Fitting a nanobody to a hydrophobic sheet on VirB7

This site posed the problem of covering a largely nonpolar set of beta strands while accommodating the acidic and polar side chains among and around them. The target was the type IV secretion system putative lipoprotein VirB7 from Christiangramia, and the binder was a nanobody. All structures and outcomes here were computed, and none was measured.

Target sequence: MKKIFFLLISIAVLTSCSDDDDSITDDGTKIIGKWFLIDIRIAGSQNNLSECNQNSYIQFNADNTSKSEFYDDSEGESEVECKLEDSNEGEWKYLGNNRYQIYVPNFGNQTGNVNFVNDTRFIFTSSEIPGGEVVFEK

Starting nanobody: EVQLVESGGGLVQPGGSLRLSCAASGYTFRIRLMGWYRQAPGKGREFVAAIKRNGSAIYADSVKGRFTISRDNSKNTVYLQMNSLRAEDTAVYYCAAFILLPLLLVYWGQGTQVTVSS

Numbering runs sequentially along each chain, without an antibody scheme. Initially, the leucine-rich CDR3 lay against target residues including L37, F70, F107, I129 and F136, while the CDR1 arginines R30 and R32 paired with target D86 and D72.

The first round tried R30->L in CDR1, and the design ranked about the same. Arginine had formed a salt bridge with target D86 and a hydrogen bond to the backbone of E85, whereas leucine leaned on target F107. Either those polar contacts added little or the new nonpolar one made up for them. R30 stayed.

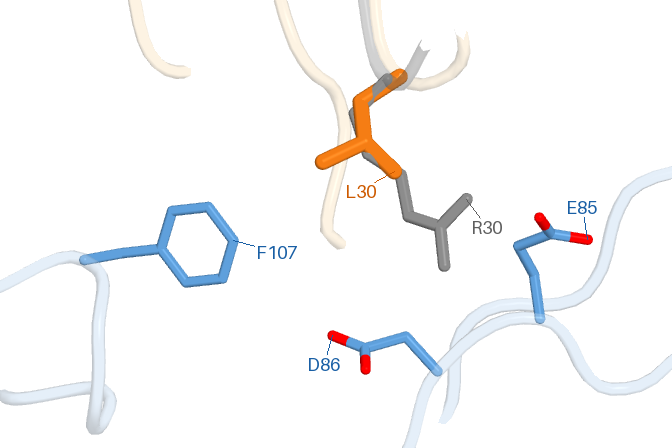
R30->L beside target E85, D86 and F107, with the old side chain in gray, the new one in orange and target residues in blue. Throughout, dashed lines are the polar contacts of just the one model drawn; the description keeps to bonds found in a majority of the models.

L100->A in CDR3 gave a poorer predicted binder. Leucine had spanned target L37, I40 and F70, but alanine reached only F70, and binder P102 also lost touch with target L37. A new salt bridge from binder R53 to target D72 apparently could not replace that hydrophobic coverage, and the edit was dropped.

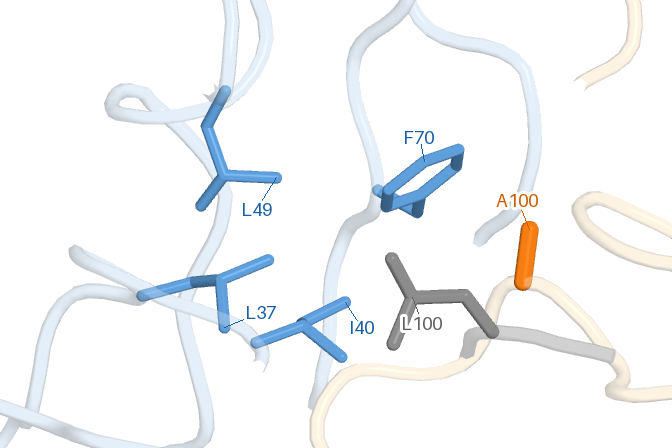
L100->A with target L37, I40, L49 and F70.

Next came P102->Y/L103->Y/Y107->F, all in CDR3, which ranked lower than the start. At position 102, tyrosine kept target S68 but traded L37, Y57 and F136 for I58 and V104. At 103, it met target Q110 in place of the nonpolar I102, F124 and F136. Binder position 107 lost its faint contact with the target's own F107. The bulkier, hydroxyl-bearing rings may have fitted the hydrophobic patch badly, though no single edit could be blamed. None was kept.

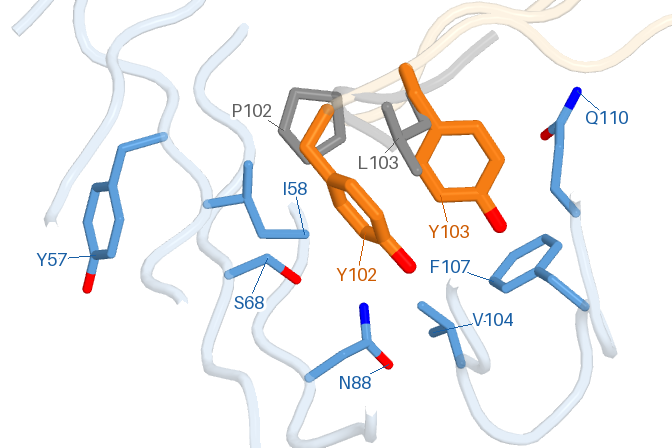
P102->Y/L103->Y among target Y57, I58, S68, V104 and Q110.

R32->K/P102->Y/L104->Y, spanning CDR1 and CDR3, also ranked lower and was set aside. Lysine preserved the contact with target F70 and the salt bridge to D72. Binder Y104 added target I40, I42 and G132 to the leucine's partners, I129 and V134, while Y102 again left target L37, Y57 and F136. Losing the proline was a plausible cause shared with the previous round, but it was not isolated.

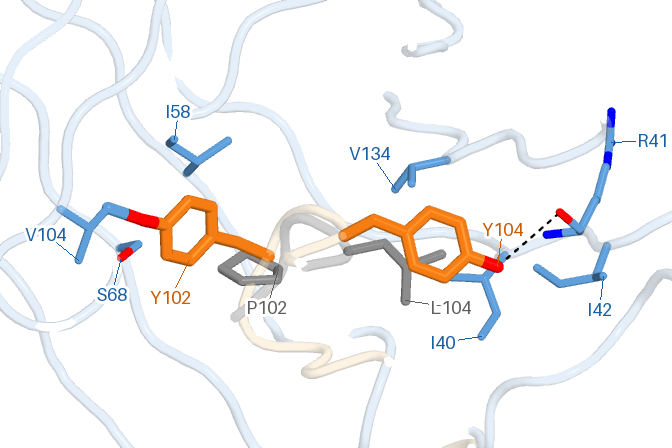
P102->Y/L104->Y with target I40, I42, I58, S68, V104 and V134.

With L104->N alone, the design became a far poorer predicted binder. This CDR3 position kept target V134 but lost I129, and its neighbors shifted, with binder L100 and P102 both leaving target L37. Asparagine is close to leucine in size, so the likely cost was placing a polar amide against side chains that cannot hydrogen bond to it. The start remained the best design so far.

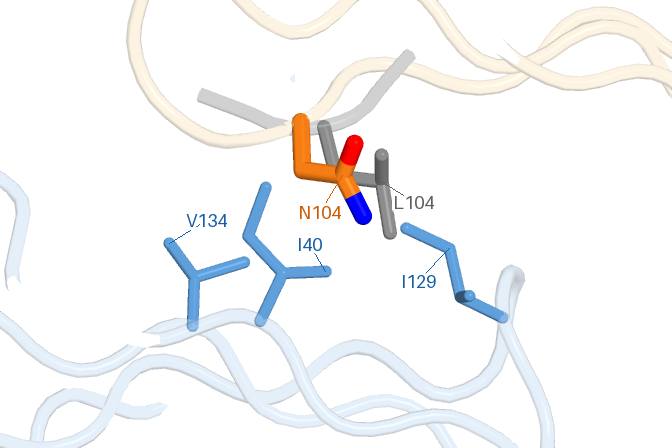
L104->N near target I40, I129 and V134.

L105->I, one position further along CDR3, ranked higher. Both isomers rested against target F107 and Q110, so the contacts did not explain the gain. Branching nearer the backbone may have subtly changed the loop's preferred shape. This became the best design so far.

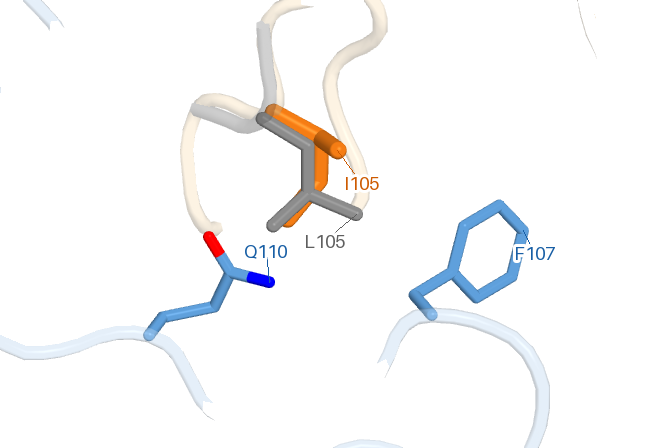
L105->I beside target F107 and Q110.

On that background, the CDR3 edits L103->S/L104->I/I105->L ranked far lower. Binder L103 had nestled among target I58, I102, Q110, F124 and F136, whereas serine only grazed F136. Binder I104 retained target I129 and V134 and added a backbone hydrogen bond to Q110, and position 105 kept its partners. Emptying the hydrophobic space around 103 seemed the likeliest cause, although the set also undid the previous gain. It was discarded.

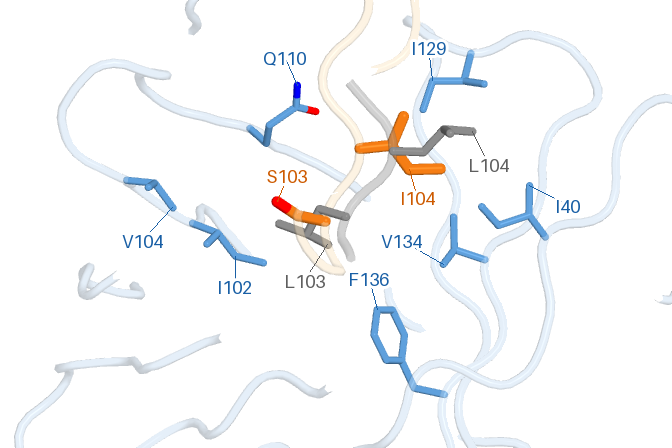
L103->S/L104->I with target I102, Q110, I129, V134 and F136.

The following round combined I58->S/F98->L/L104->P and yielded a poorer predicted binder. In CDR2, position 58 gave up target S45 and only brushed I42. In CDR3, position 98 exchanged target I42 and I129 for I40. Proline at 104 held target I129 and V134, adding F124 and a backbone hydrogen bond to Q110. The smaller side chains or the stiffer backbone could have outweighed these additions, and the I105 design stood.

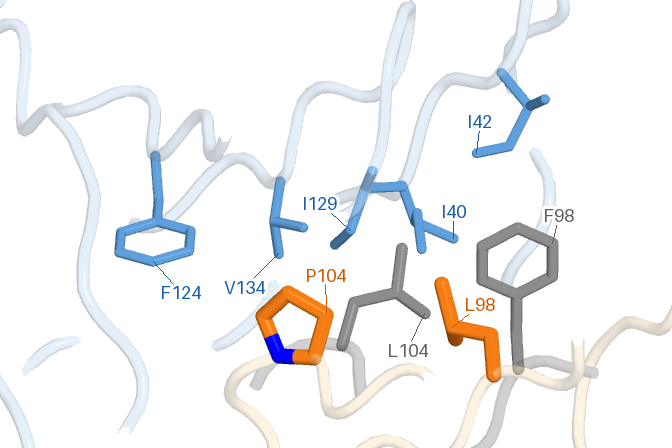
F98->L/L104->P with target I40, I42, F124, I129 and V134.

K52->R/L101->F/I105->L produced a better predicted binder. In CDR2, lysine's contact with target N47 gave way to an arginine hydrogen bond with N48. In CDR3, L101 had touched target D86 and F107 and made a backbone hydrogen bond to S68, while phenylalanine lay against target V104, F107 and Q110. The restored L105 only skimmed the target. An aromatic ring plausibly suited the valine and phenylalanine facing it, but this round alone could not assign credit. All three edits were carried forward.

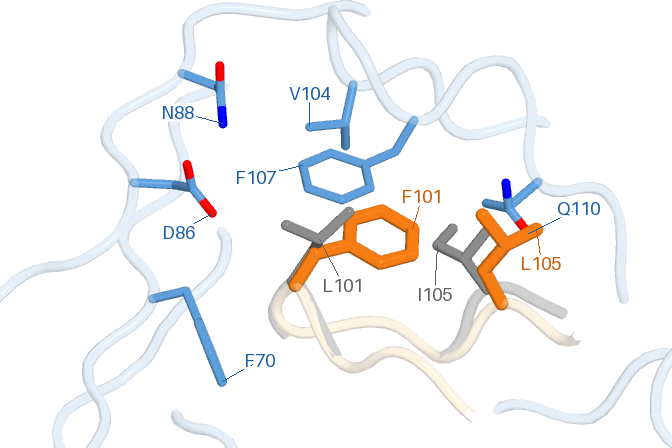
L101->F/I105->L among target F70, D86, V104, F107 and Q110.

The single reversal F101->L ranked far below this new best design so far. Leucine retained target F107 but missed V104 and Q110, and binder L103 slipped away from target I58. With the rest of the sequence fixed, this pointed to position 101 as a major source of the preceding gain. F101 stayed.

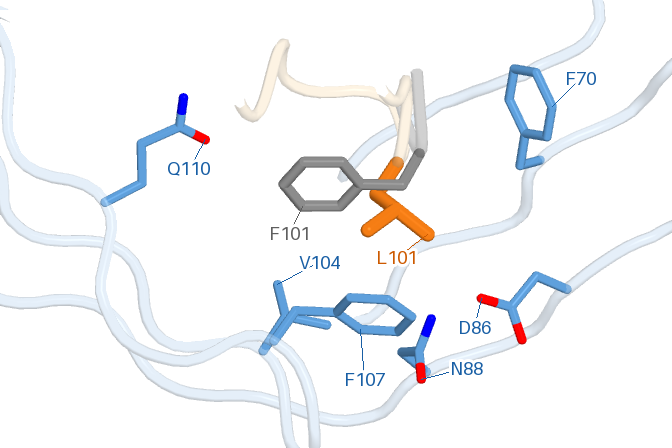
F101->L with target F70, D86, V104, F107 and Q110.

R32->Y/F101->G/P102->I ranked lower. In CDR1, tyrosine replaced the links to target D72 and N53 with contacts to N48. In CDR3, glycine made only glancing contacts, while isoleucine spread across target S56, Y57, I58, S68, V104 and F136. Binder L103 lost target I58 and F136. Removing the aromatic ring and loosening the loop probably cost something, perhaps partly offset by the isoleucine. The set was not adopted.

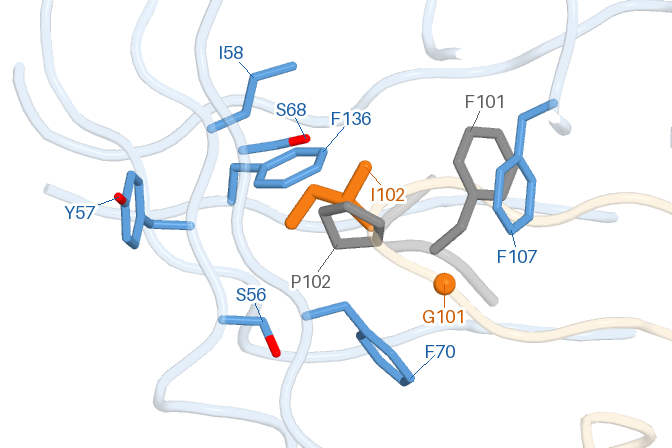
F101->G/P102->I with target S56, Y57, I58, S68, F107 and F136.

R52->K in CDR2 left the ranking essentially unchanged. Lysine hydrogen bonded to target N48, as arginine had, and also rested against it. Either long, basic donor seemed to serve this polar loop, which suggested that arginine had contributed little to the earlier gain. R52 was retained.

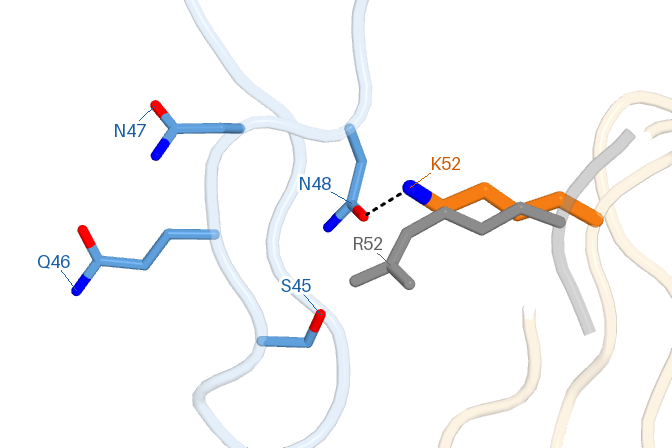
R52->K beside target S45, Q46, N47 and N48.

Tried on its own, R32->Y ranked about level with the best design so far. Tyrosine gave up the salt bridge to target D72 but still hydrogen bonded to N53, added a bond to the backbone of N48, and lay against I40, L49 and N53. This looked like an even trade, and it implicated the CDR3 edits in the earlier set containing this tyrosine. Arginine stayed.

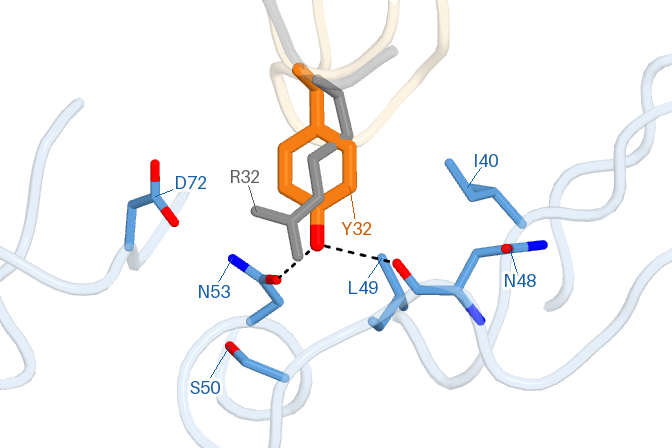
R32->Y with target I40, N48, L49, N53 and D72.

F101->I gave a comparable predicted binder, so phenylalanine was kept. Isoleucine lost target Q110 but held V104 and F107, while binder L100 picked up target I40. Aromaticity therefore appeared unnecessary here. Phenylalanine and isoleucine both reached target V104 and leucine did not, which may explain why two isomers fared so differently.

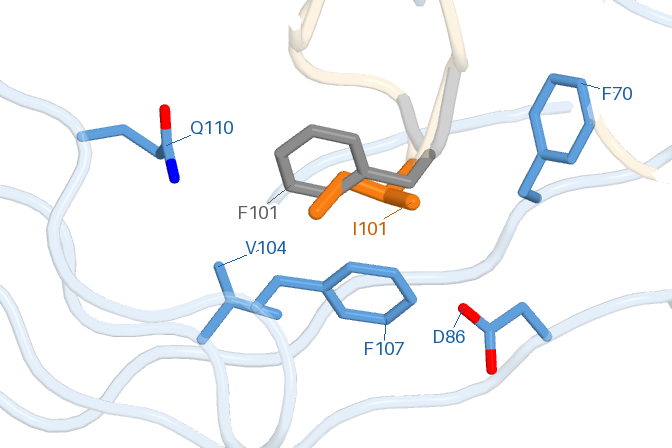
F101->I near target F70, D86, V104, F107 and Q110.

R32->N made no appreciable difference to the ranking and was not carried forward. The short amide lost both the salt bridge to target D72 and the hydrogen bond to N53, and merely brushed I40, N48 and N53. Since little replaced those interactions, this CDR1 position probably carried little of the interface.

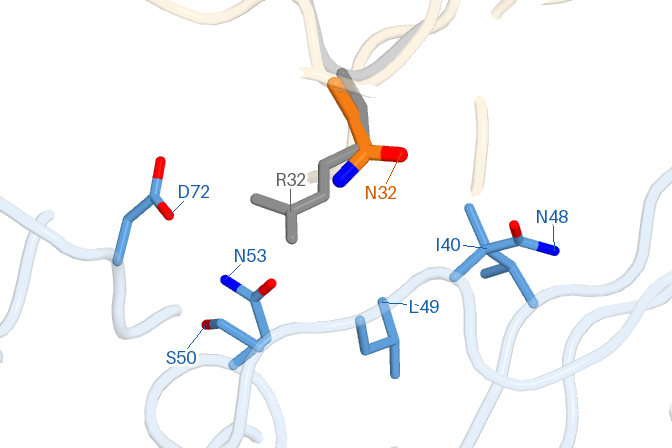
R32->N with target I40, N48, N53 and D72.

The best design overall came from the ninth round. It ranked higher than the start, had a confidently predicted interface, and differed only by K52->R/L101->F, because position 105 had returned to leucine.

Final nanobody: EVQLVESGGGLVQPGGSLRLSCAASGYTFRIRLMGWYRQAPGKGREFVAAIRRNGSAIYADSVKGRFTISRDNSKNTVYLQMNSLRAEDTAVYYCAAFILFPLLLVYWGQGTQVTVSS

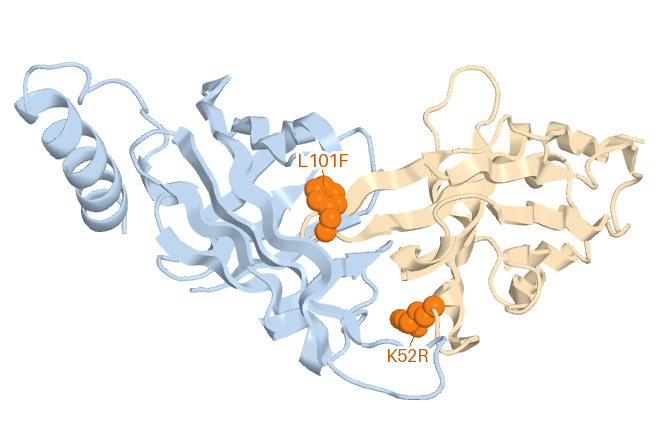
The whole final complex, with the target in pale blue, the binder in pale orange and the side chains from K52->R/L101->F as orange spheres.

For this target, the predictions favored a hydrophobic CDR3 with closely fitted side chains at binder positions 100 to 104. Single edits supported leucine over alanine at 100, against target L37 and F70; phenylalanine or isoleucine over leucine at 101, reaching target V104 and F107; and leucine over asparagine at 104, against target I129 and V134. Proline at 102 and leucine at 103, both beside target F136, looked worth keeping, though that evidence came only from combined edits. Isoleucine at 105 helped in the starting background but was never paired with F101.

The polar contacts were more forgiving, since binder positions 30, 32 and 52 tolerated every single replacement tried. The predictions argued against shrinking the central CDR3 side chains or making them polar and, less certainly, against tyrosine at 102 or 103.